User: The target is a phage ABA sandwich domain-containing protein from Paenibacillus: MRDVDMDRLVVVDVLQREEDMVAGEDFIGLKEPSGEIRVFKPSQSMDDAMEVAKYVHLFEDGYILHYIKGAFTQKWIWQISRVTEDGIQGFTSGDTPALAICMACLLKSGLKK

The starting design is an 85-residue minibinder: MELQDFLLEKIKSGEITIHELRDVLEDMVEALFAGREIDEEEIRRIIEENGIRNPEAMRRAIRRILEIMRRNGISAQEVREHFLD

Co-folded model of the target and the binder:
């Protein structure tokens, strides 16, 4: 999946703003109330990813973003984890923090009615 | 994380849509709460009732989800709490 495909899924399935979307080959534009179209790259831009996270209340609902070393892979990855009374449980991971956030938001809000 | 990774892989692949996956997961959880086994007949019923456009892809996904849940001790309640509620 390309980064722009993730961006489209976020707009459509998380933000539910398909009517505001202008889809190019390599980018997603969002039409603002002013009539301006801004480039929207939540898969690549932390500012845009945080906008999505705020919309779904990701961090308010007890998720955290951290940079950890995988026990089996021995690679450092960005991970969104769910914090519970029983501890910290991994939820999604990605090569960048923006990707990890997008995937968490997609699962947290995209599967819900 | 194995379940989340699988669900994301299927959504990314485009073989099934996130809406189809949600509907199927809801029916799977409902069946499990009712104490029903999700055998091949139940799988066929879930697929037919939700109008799944790629039935073979979804059938494979359901079997894989059940295997991941069994292997990792994931309950129907956990699936509902993490993904549906």
């Amino acid at each position: 999946m390309r980064d722009v495909d993730m961006d489209r899924l976020v707009v459509v399935d998380v933000l539910q703003r398909e009517e505001d979307m202008v889809a190019g080959e390599d980018f997603i534009g969002l039409k603002e109330p002013s009539g301006e179209i801004r480039v929207f790259k939540p898969s690549q831009s932390m500012d845009d990813a945080m906008e999505v996270a705020k919309y779904v209340h990701l961090f308010e609902d007890g998720y955290i973003l951290h940079y950890i070393k995988g026990a089996f892979t021995q690679k450092w990855i960005w991970q969104i984890s769910r914090v519970t009374e029983d501890g910290i449980q991994g939820f999604t991971s990605g090569d960048t923090p923006a990707l990890a956030i997008c995937m968490a938001c997609l699962l947290k809000s995209g599967l819900k009615k | 994380m194995e379940l989340q990774d699988f669900l994301l892989e299927k959504i990314k692949s485009g073989e099934i849509t996130i809406h189809e996956l949600r509907d199927v997961l809801e029916d799977m959880v409902e069946a499990l709460f009712a104490g029903r086994e999700i055998d091949e007949e139940e799988i066929r019923r879930i697929i037919e009732e939700n109008g799944i456009r790629n039935p073979e892809a979804m059938r494979r996904a359901i079997r894989r989800i059940l295997e991941i849940m069994r292997r990792n001790g994931i309950s129907a309640q956990e699936v509902r709490e993490h993904f549906l509620d």

Where do they meet?

Expert: The site is largely hydrophobic. It takes in the target's strand at G90, F91 and T92, its helix bearing M103, L106 and L107, and its tail from G110 to K113, with M1, D13 and R82 at the margins. The binder faces it with helices 1, 2 and 5 and both chain ends.

All structures here are computed, as is every verdict on whether a swap helps, harms or maintains binding; nothing is measured. Each design is compared with the reference, the best design so far.

User: What does M1→N do at the binder's N-terminus?

Expert: It ranks worse. Methionine lies against the target's G90, F91 and T92, whereas the asparagine design cannot be placed with confidence. A short, polar side chain probably covers this strand less well than a long, flexible, nonpolar one.

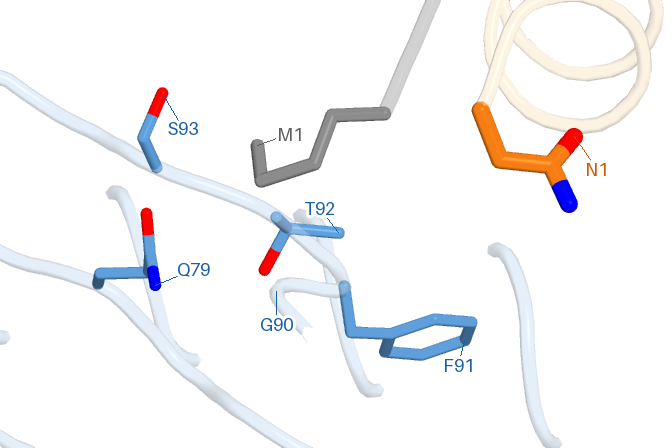
M1→N beside the target's Q79, G90, F91, T92 and S93, with the old side chain gray, the new one orange and target residues blue. These views use one predicted model apiece and draw its polar contacts as dashes; the text follows the consensus of the predictions, so the two can differ.

User: And Q4→S, in helix 1?

Expert: This design ranks better and becomes the reference. Glutamine rests on the target's F91 and L107; serine gives up that packing and hydrogen-bonds to the backbone of F91. The binder's H82 also settles against the target's R82. A small hydroxyl side chain seems to suit a spot where the strand's backbone is within reach.

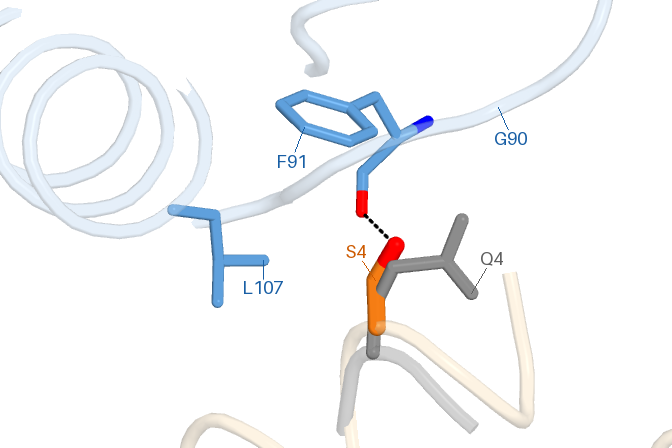
Q4→S with the target's G90, F91 and L107.

User: How does L21→W in helix 2 fare?

Expert: It ranks far better, so the reference now carries Q4→S + L21→W. Leucine packs against the target's L111, yet tryptophan only grazes it. Elsewhere, the binder's L7 gains contact with the target's L107, and the binder's M1 leaves G90. The large ring may work indirectly, by adjusting how the binder's helices sit, since its own contact hardly explains the gain.

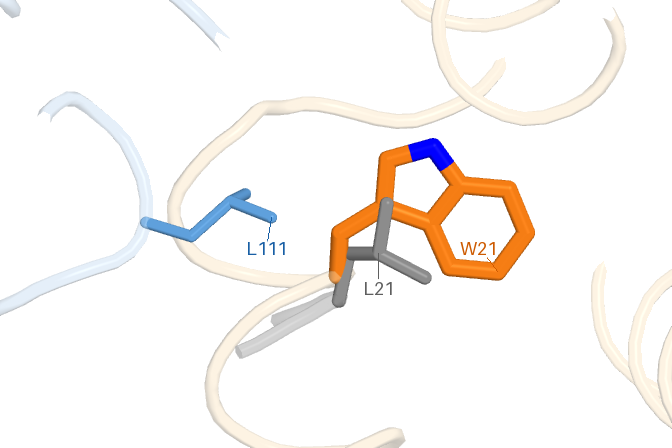
L21→W next to the target's L111.

User: What about E26→R, further along that helix?

Expert: The charge reversal ranks worse. Glutamate forms a salt bridge with the target's K113 in the starting design, but in the current reference it has no lasting target contact, and neither does arginine. A positive charge may be unwelcome near the lysine-rich tail, though no specific contact shows this.

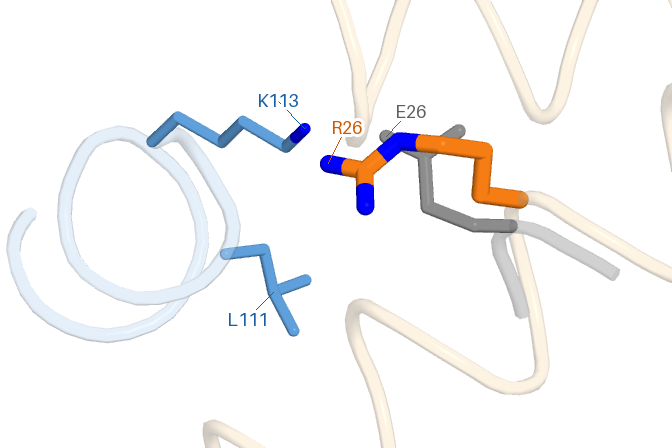
E26→R with the target's L111 and K113.

User: Suppose position 21 changes again, with W21→M?

Expert: That ranks far worse. Methionine makes fuller contact with the target's L111 than tryptophan does, but the binder's L7 and F83 both lose hold of the target's L107. Leucine and methionine each pack on L111 and each trail tryptophan, which suggests that supporting the surrounding interface matters more here than direct contact.

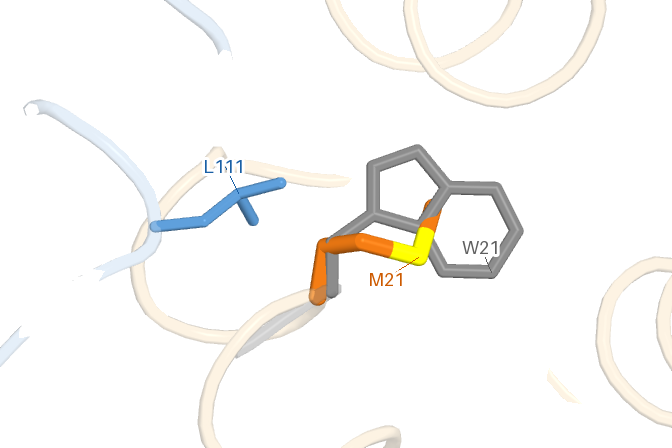
W21→M alongside the target's L111.

User: What comes of K12→F in helix 1?

Expert: The design ranks worse. Lysine touches only the target's M1, while phenylalanine also reaches M6, L9 and M103. Meanwhile, the hydrogen bond from the binder's H82 to the target's R82 disappears. Extra hydrophobic contact at one edge may come at the cost of the fit elsewhere.

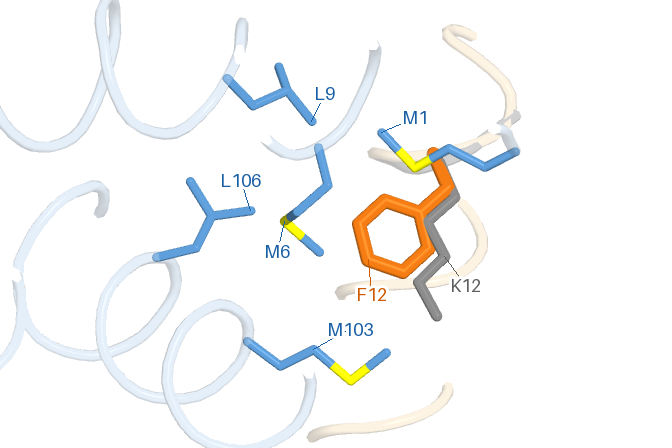
K12→F among the target's M1, M6, L9, M103 and L106.

User: And R22→W, in helix 2?

Expert: Tryptophan here ranks far worse. Arginine runs along the target's L111, K112 and K113 and hydrogen-bonds to the backbone of L111. With the swap, no reliable binding arrangement is predicted. A rigid ring probably cannot follow the tail and reach its backbone as arginine does.

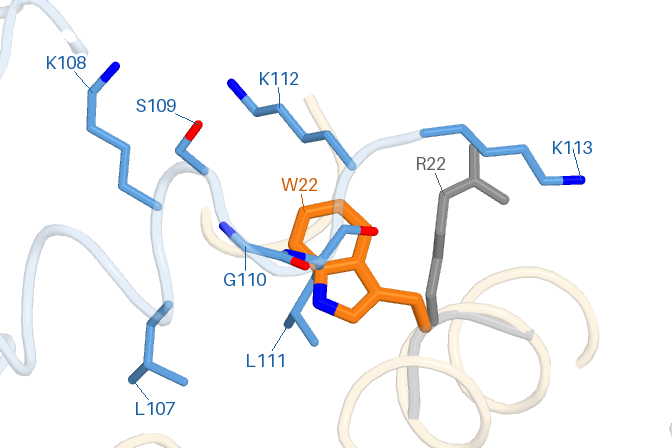
R22→W laid onto the earlier design's pose, with the target's L107 through K113.

User: How about L25→F, one turn on?

Expert: It ranks far worse. Leucine only brushes the target's L111, and the phenylalanine design has no dependable placement. So light a contact says little about the cause, though the larger ring might crowd the binder's own helices or the space beside L111.

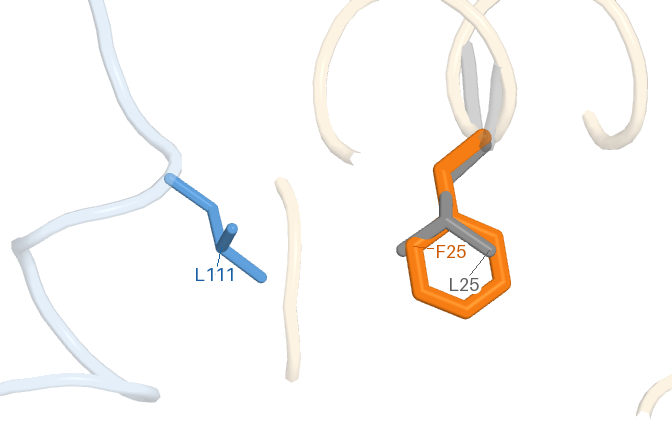
L25→F overlaid on the earlier design's pose, near the target's L111.

User: What happens with D85→E at the binder's C-terminus?

Expert: The two rank about the same, and aspartate stays. Either residue hydrogen-bonds to the target's K112 through its own backbone. Lengthening the side chain while keeping its charge would be expected to leave such a bond alone.

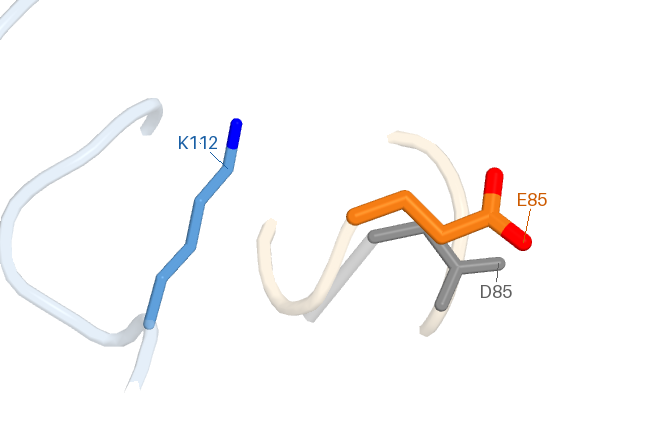
D85→E with the target's K112.

User: Back in helix 1, what does K12→M give?

Expert: A design that ranks worse. Methionine keeps lysine's contact with the target's M1 and adds M6 and M103, but the binder's L7 comes off the target's L107. Both nonpolar replacements thus gain contacts locally and lose one elsewhere. Lysine may suit this rim because its chain can pack while its charge stays in water.

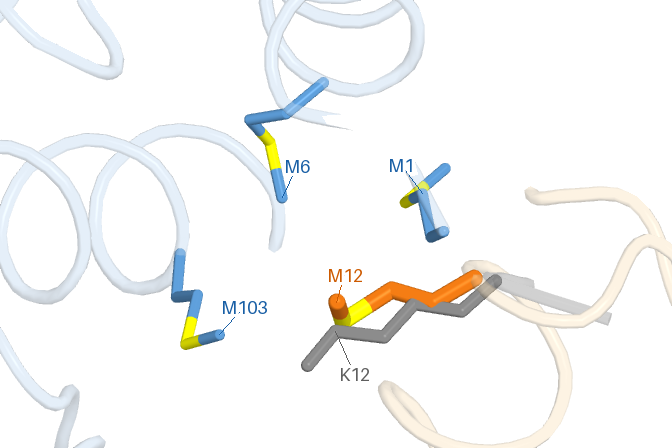
K12→M with the target's M1, M6 and M103.

User: And the binder's M1→F?

Expert: Phenylalanine ranks worse than methionine. In the current reference, methionine packs on the target's F91 and shares a backbone-to-backbone hydrogen bond with it. Phenylalanine retains the packing without the bond, and the binder's H82 gains contact with F91. The stiffer side chain may keep the chain end from lying comfortably along the strand.

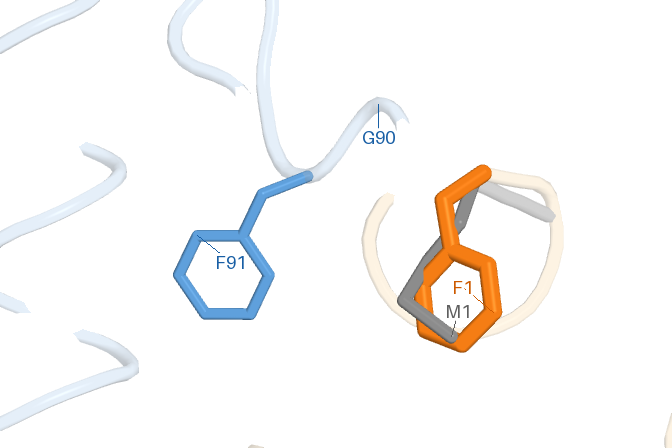
M1→F beside the target's G90 and F91.

User: Where does L84→E in helix 5 land?

Expert: It ranks far worse. Leucine just skims the target's L111 and K112, and with glutamate the predicted placement becomes uncertain. Although a nearby lysine might seem to invite an acid, the leucine may be needed to hold helix 5 in place or to keep the surroundings of L111 nonpolar.

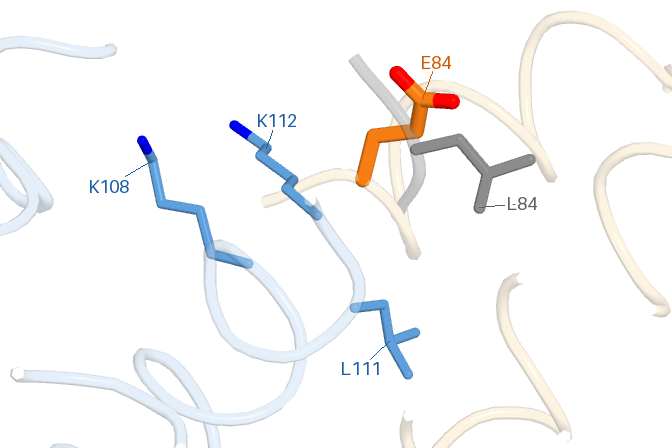
L84→E laid onto the earlier design's pose, with the target's K108, L111 and K112.

User: And its neighbour, F83→A?

Expert: That swap ranks far worse too. Phenylalanine spans the target's F91, L107 and L111, linking the strand, helix and tail. The alanine design finds no convincing position on the target, probably because a methyl group leaves this hydrophobic patch unfilled.

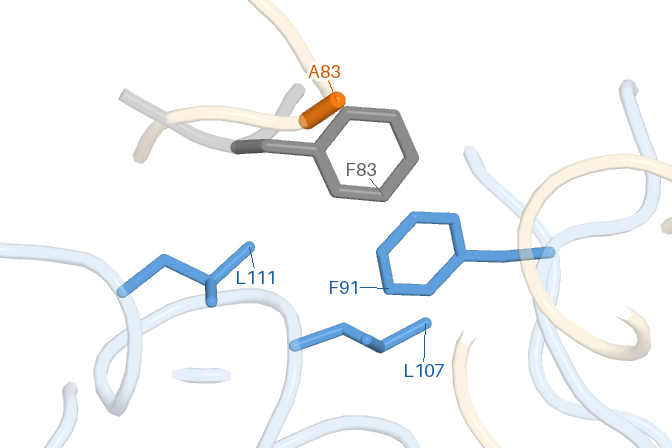
F83→A overlaid on the earlier design's pose, with the target's F91, L107 and L111.

User: What is the result of H19→Y in helix 2?

Expert: Tyrosine ranks far worse. Histidine makes only glancing contact with the target's D13, whereas tyrosine hydrogen-bonds to it. However, the bond between the binder's H82 and the target's R82 is lost. Accommodating the longer side chain may shift the binder, but these contacts do not fully explain so large a drop.

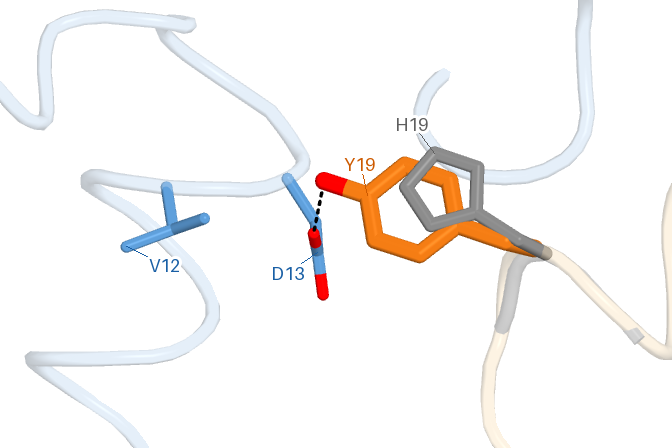
H19→Y with the target's V12 and D13.

User: What about R22→K?

Expert: It ranks far worse, despite keeping the charge. Lysine still lies along the target's L111, K112 and K113, but lacks arginine's hydrogen bond to the L111 backbone, and the binder's L7 loses the target's L107. Together with the tryptophan result, this points to arginine's reach and its flat, hydrogen-bonding guanidinium group as the useful features.

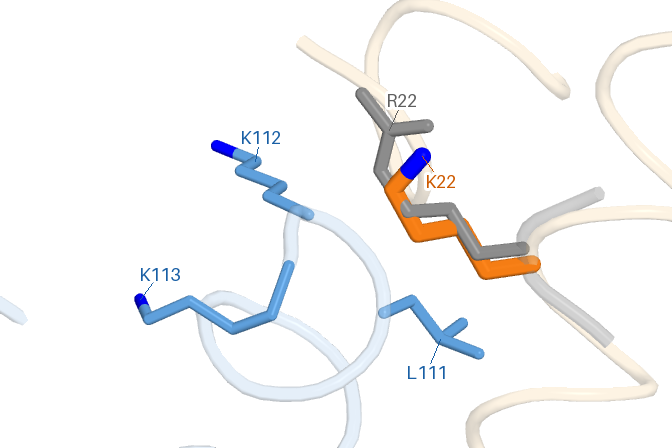
R22→K against the target's L111, K112 and K113.

User: How does H82→L in helix 5 compare?

Expert: Leucine ranks better and joins S4 and W21 in the reference. Histidine packs on the target's R82 and hydrogen-bonds to it. Leucine forgoes the bond, stays against R82 and adds contact with F91. Nonpolar packing between the arginine's chain and the aromatic ring appears to be worth more, so losing that bond is unlikely to be the whole reason earlier designs fall behind.

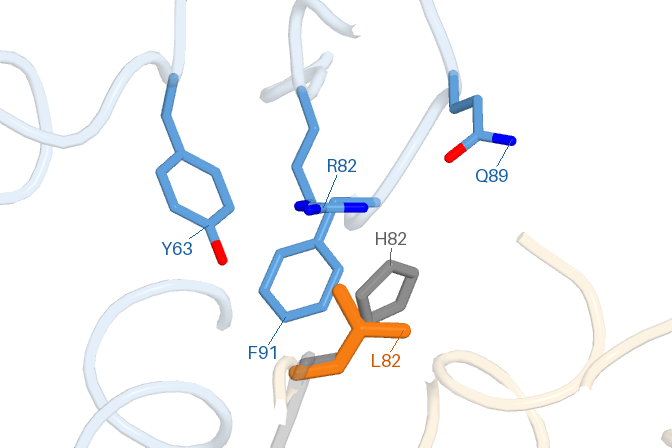
H82→L with the target's Y63, R82, Q89 and F91.

User: On that reference, what does the binder's M1→K do?

Expert: It ranks worse. Methionine sits on the target's F91. Lysine instead lies against Q79, G90 and S93, with a hydrogen bond to S93 and a backbone-to-backbone bond with G90. These apparently do not make up for leaving F91. With asparagine and phenylalanine also behind, the position seems to prefer a side chain that is both flexible and nonpolar.

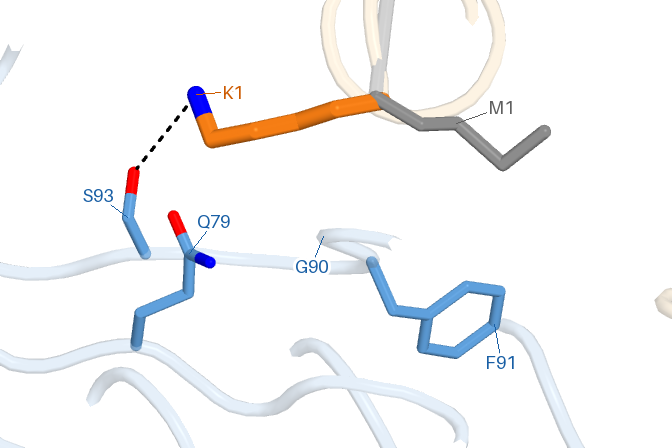
M1→K with the target's Q79, G90, F91 and S93.

User: And F83→V?

Expert: Valine ranks worse. Where phenylalanine covers the target's F91, L107 and L111, valine has only marginal contact with L111 and K112. The binder's M1 picks up the target's Q79, G90 and T92, but the binder's L82 parts from the target's R82, and D85 loses its backbone bond to K112. Like alanine, valine seems too small to fill the patch.

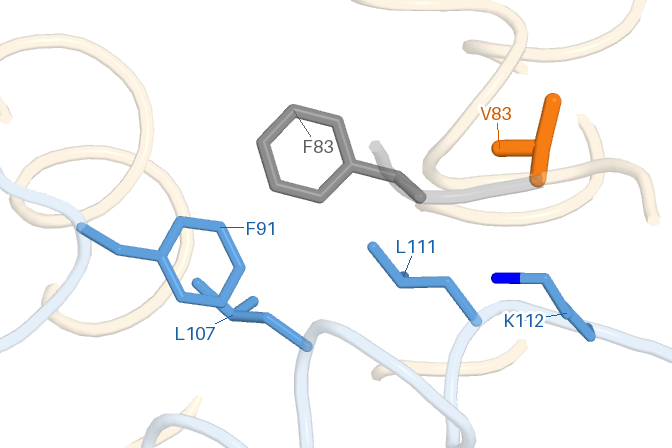
F83→V with the target's F91, L107, L111 and K112.

User: Which design is best overall?

Expert: The one carrying Q4→S + L21→W + H82→L. It ranks far better than the starting design, and its interface is predicted with confidence.

Its sequence is: MELSDFLLEKIKSGEITIHEWRDVLEDMVEALFAGREIDEEEIRRIIEENGIRNPEAMRRAIRRILEIMRRNGISAQEVRELFLD

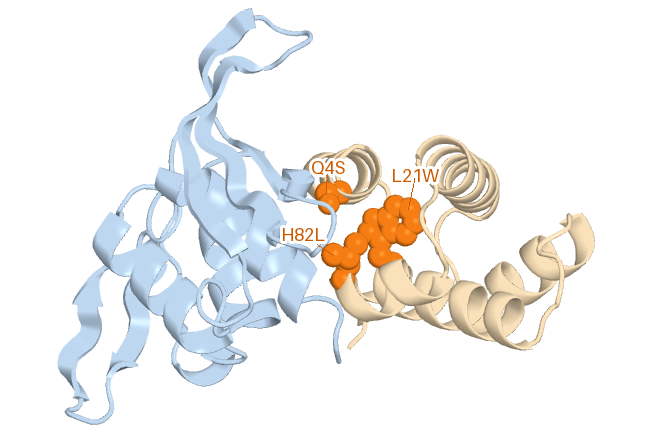
The whole final complex, with the target pale blue, the binder pale orange and the side chains that differ from the start as orange spheres.

User: What does this target want from a binder?

Expert: The predictions favor nonpolar cover over the target's F91, L107 and L111. On the binder, that means a large aromatic at 83, leucine at 82 against the target's R82 and F91, and flexible methionine at 1. The binder's L7 and L8 also meet L107, and I18 lies against D13, L106, G110 and L111, though no swap tests those positions. Tryptophan at 21 and leucines at 25 and 84 are preferred despite little direct contact, perhaps as structural support.

Among the binder's polar residues, the predictions favor a small serine at 4 bonding to the F91 backbone, and arginine at 22 along the target's tail, although its hydrogen bond is absent from the final model. They also keep histidine at 19, which in that model bonds to the target's D13, along with lysine at 12 and glutamate at 26. Either acid serves at 85.

The swaps they disfavor include shrinking 83, replacing the arginine at 22, enlarging 19 or 25, putting an acid at 84 and making 12 hydrophobic. An added contact is no guarantee of stronger predicted binding, especially when the rest of the interface loosens.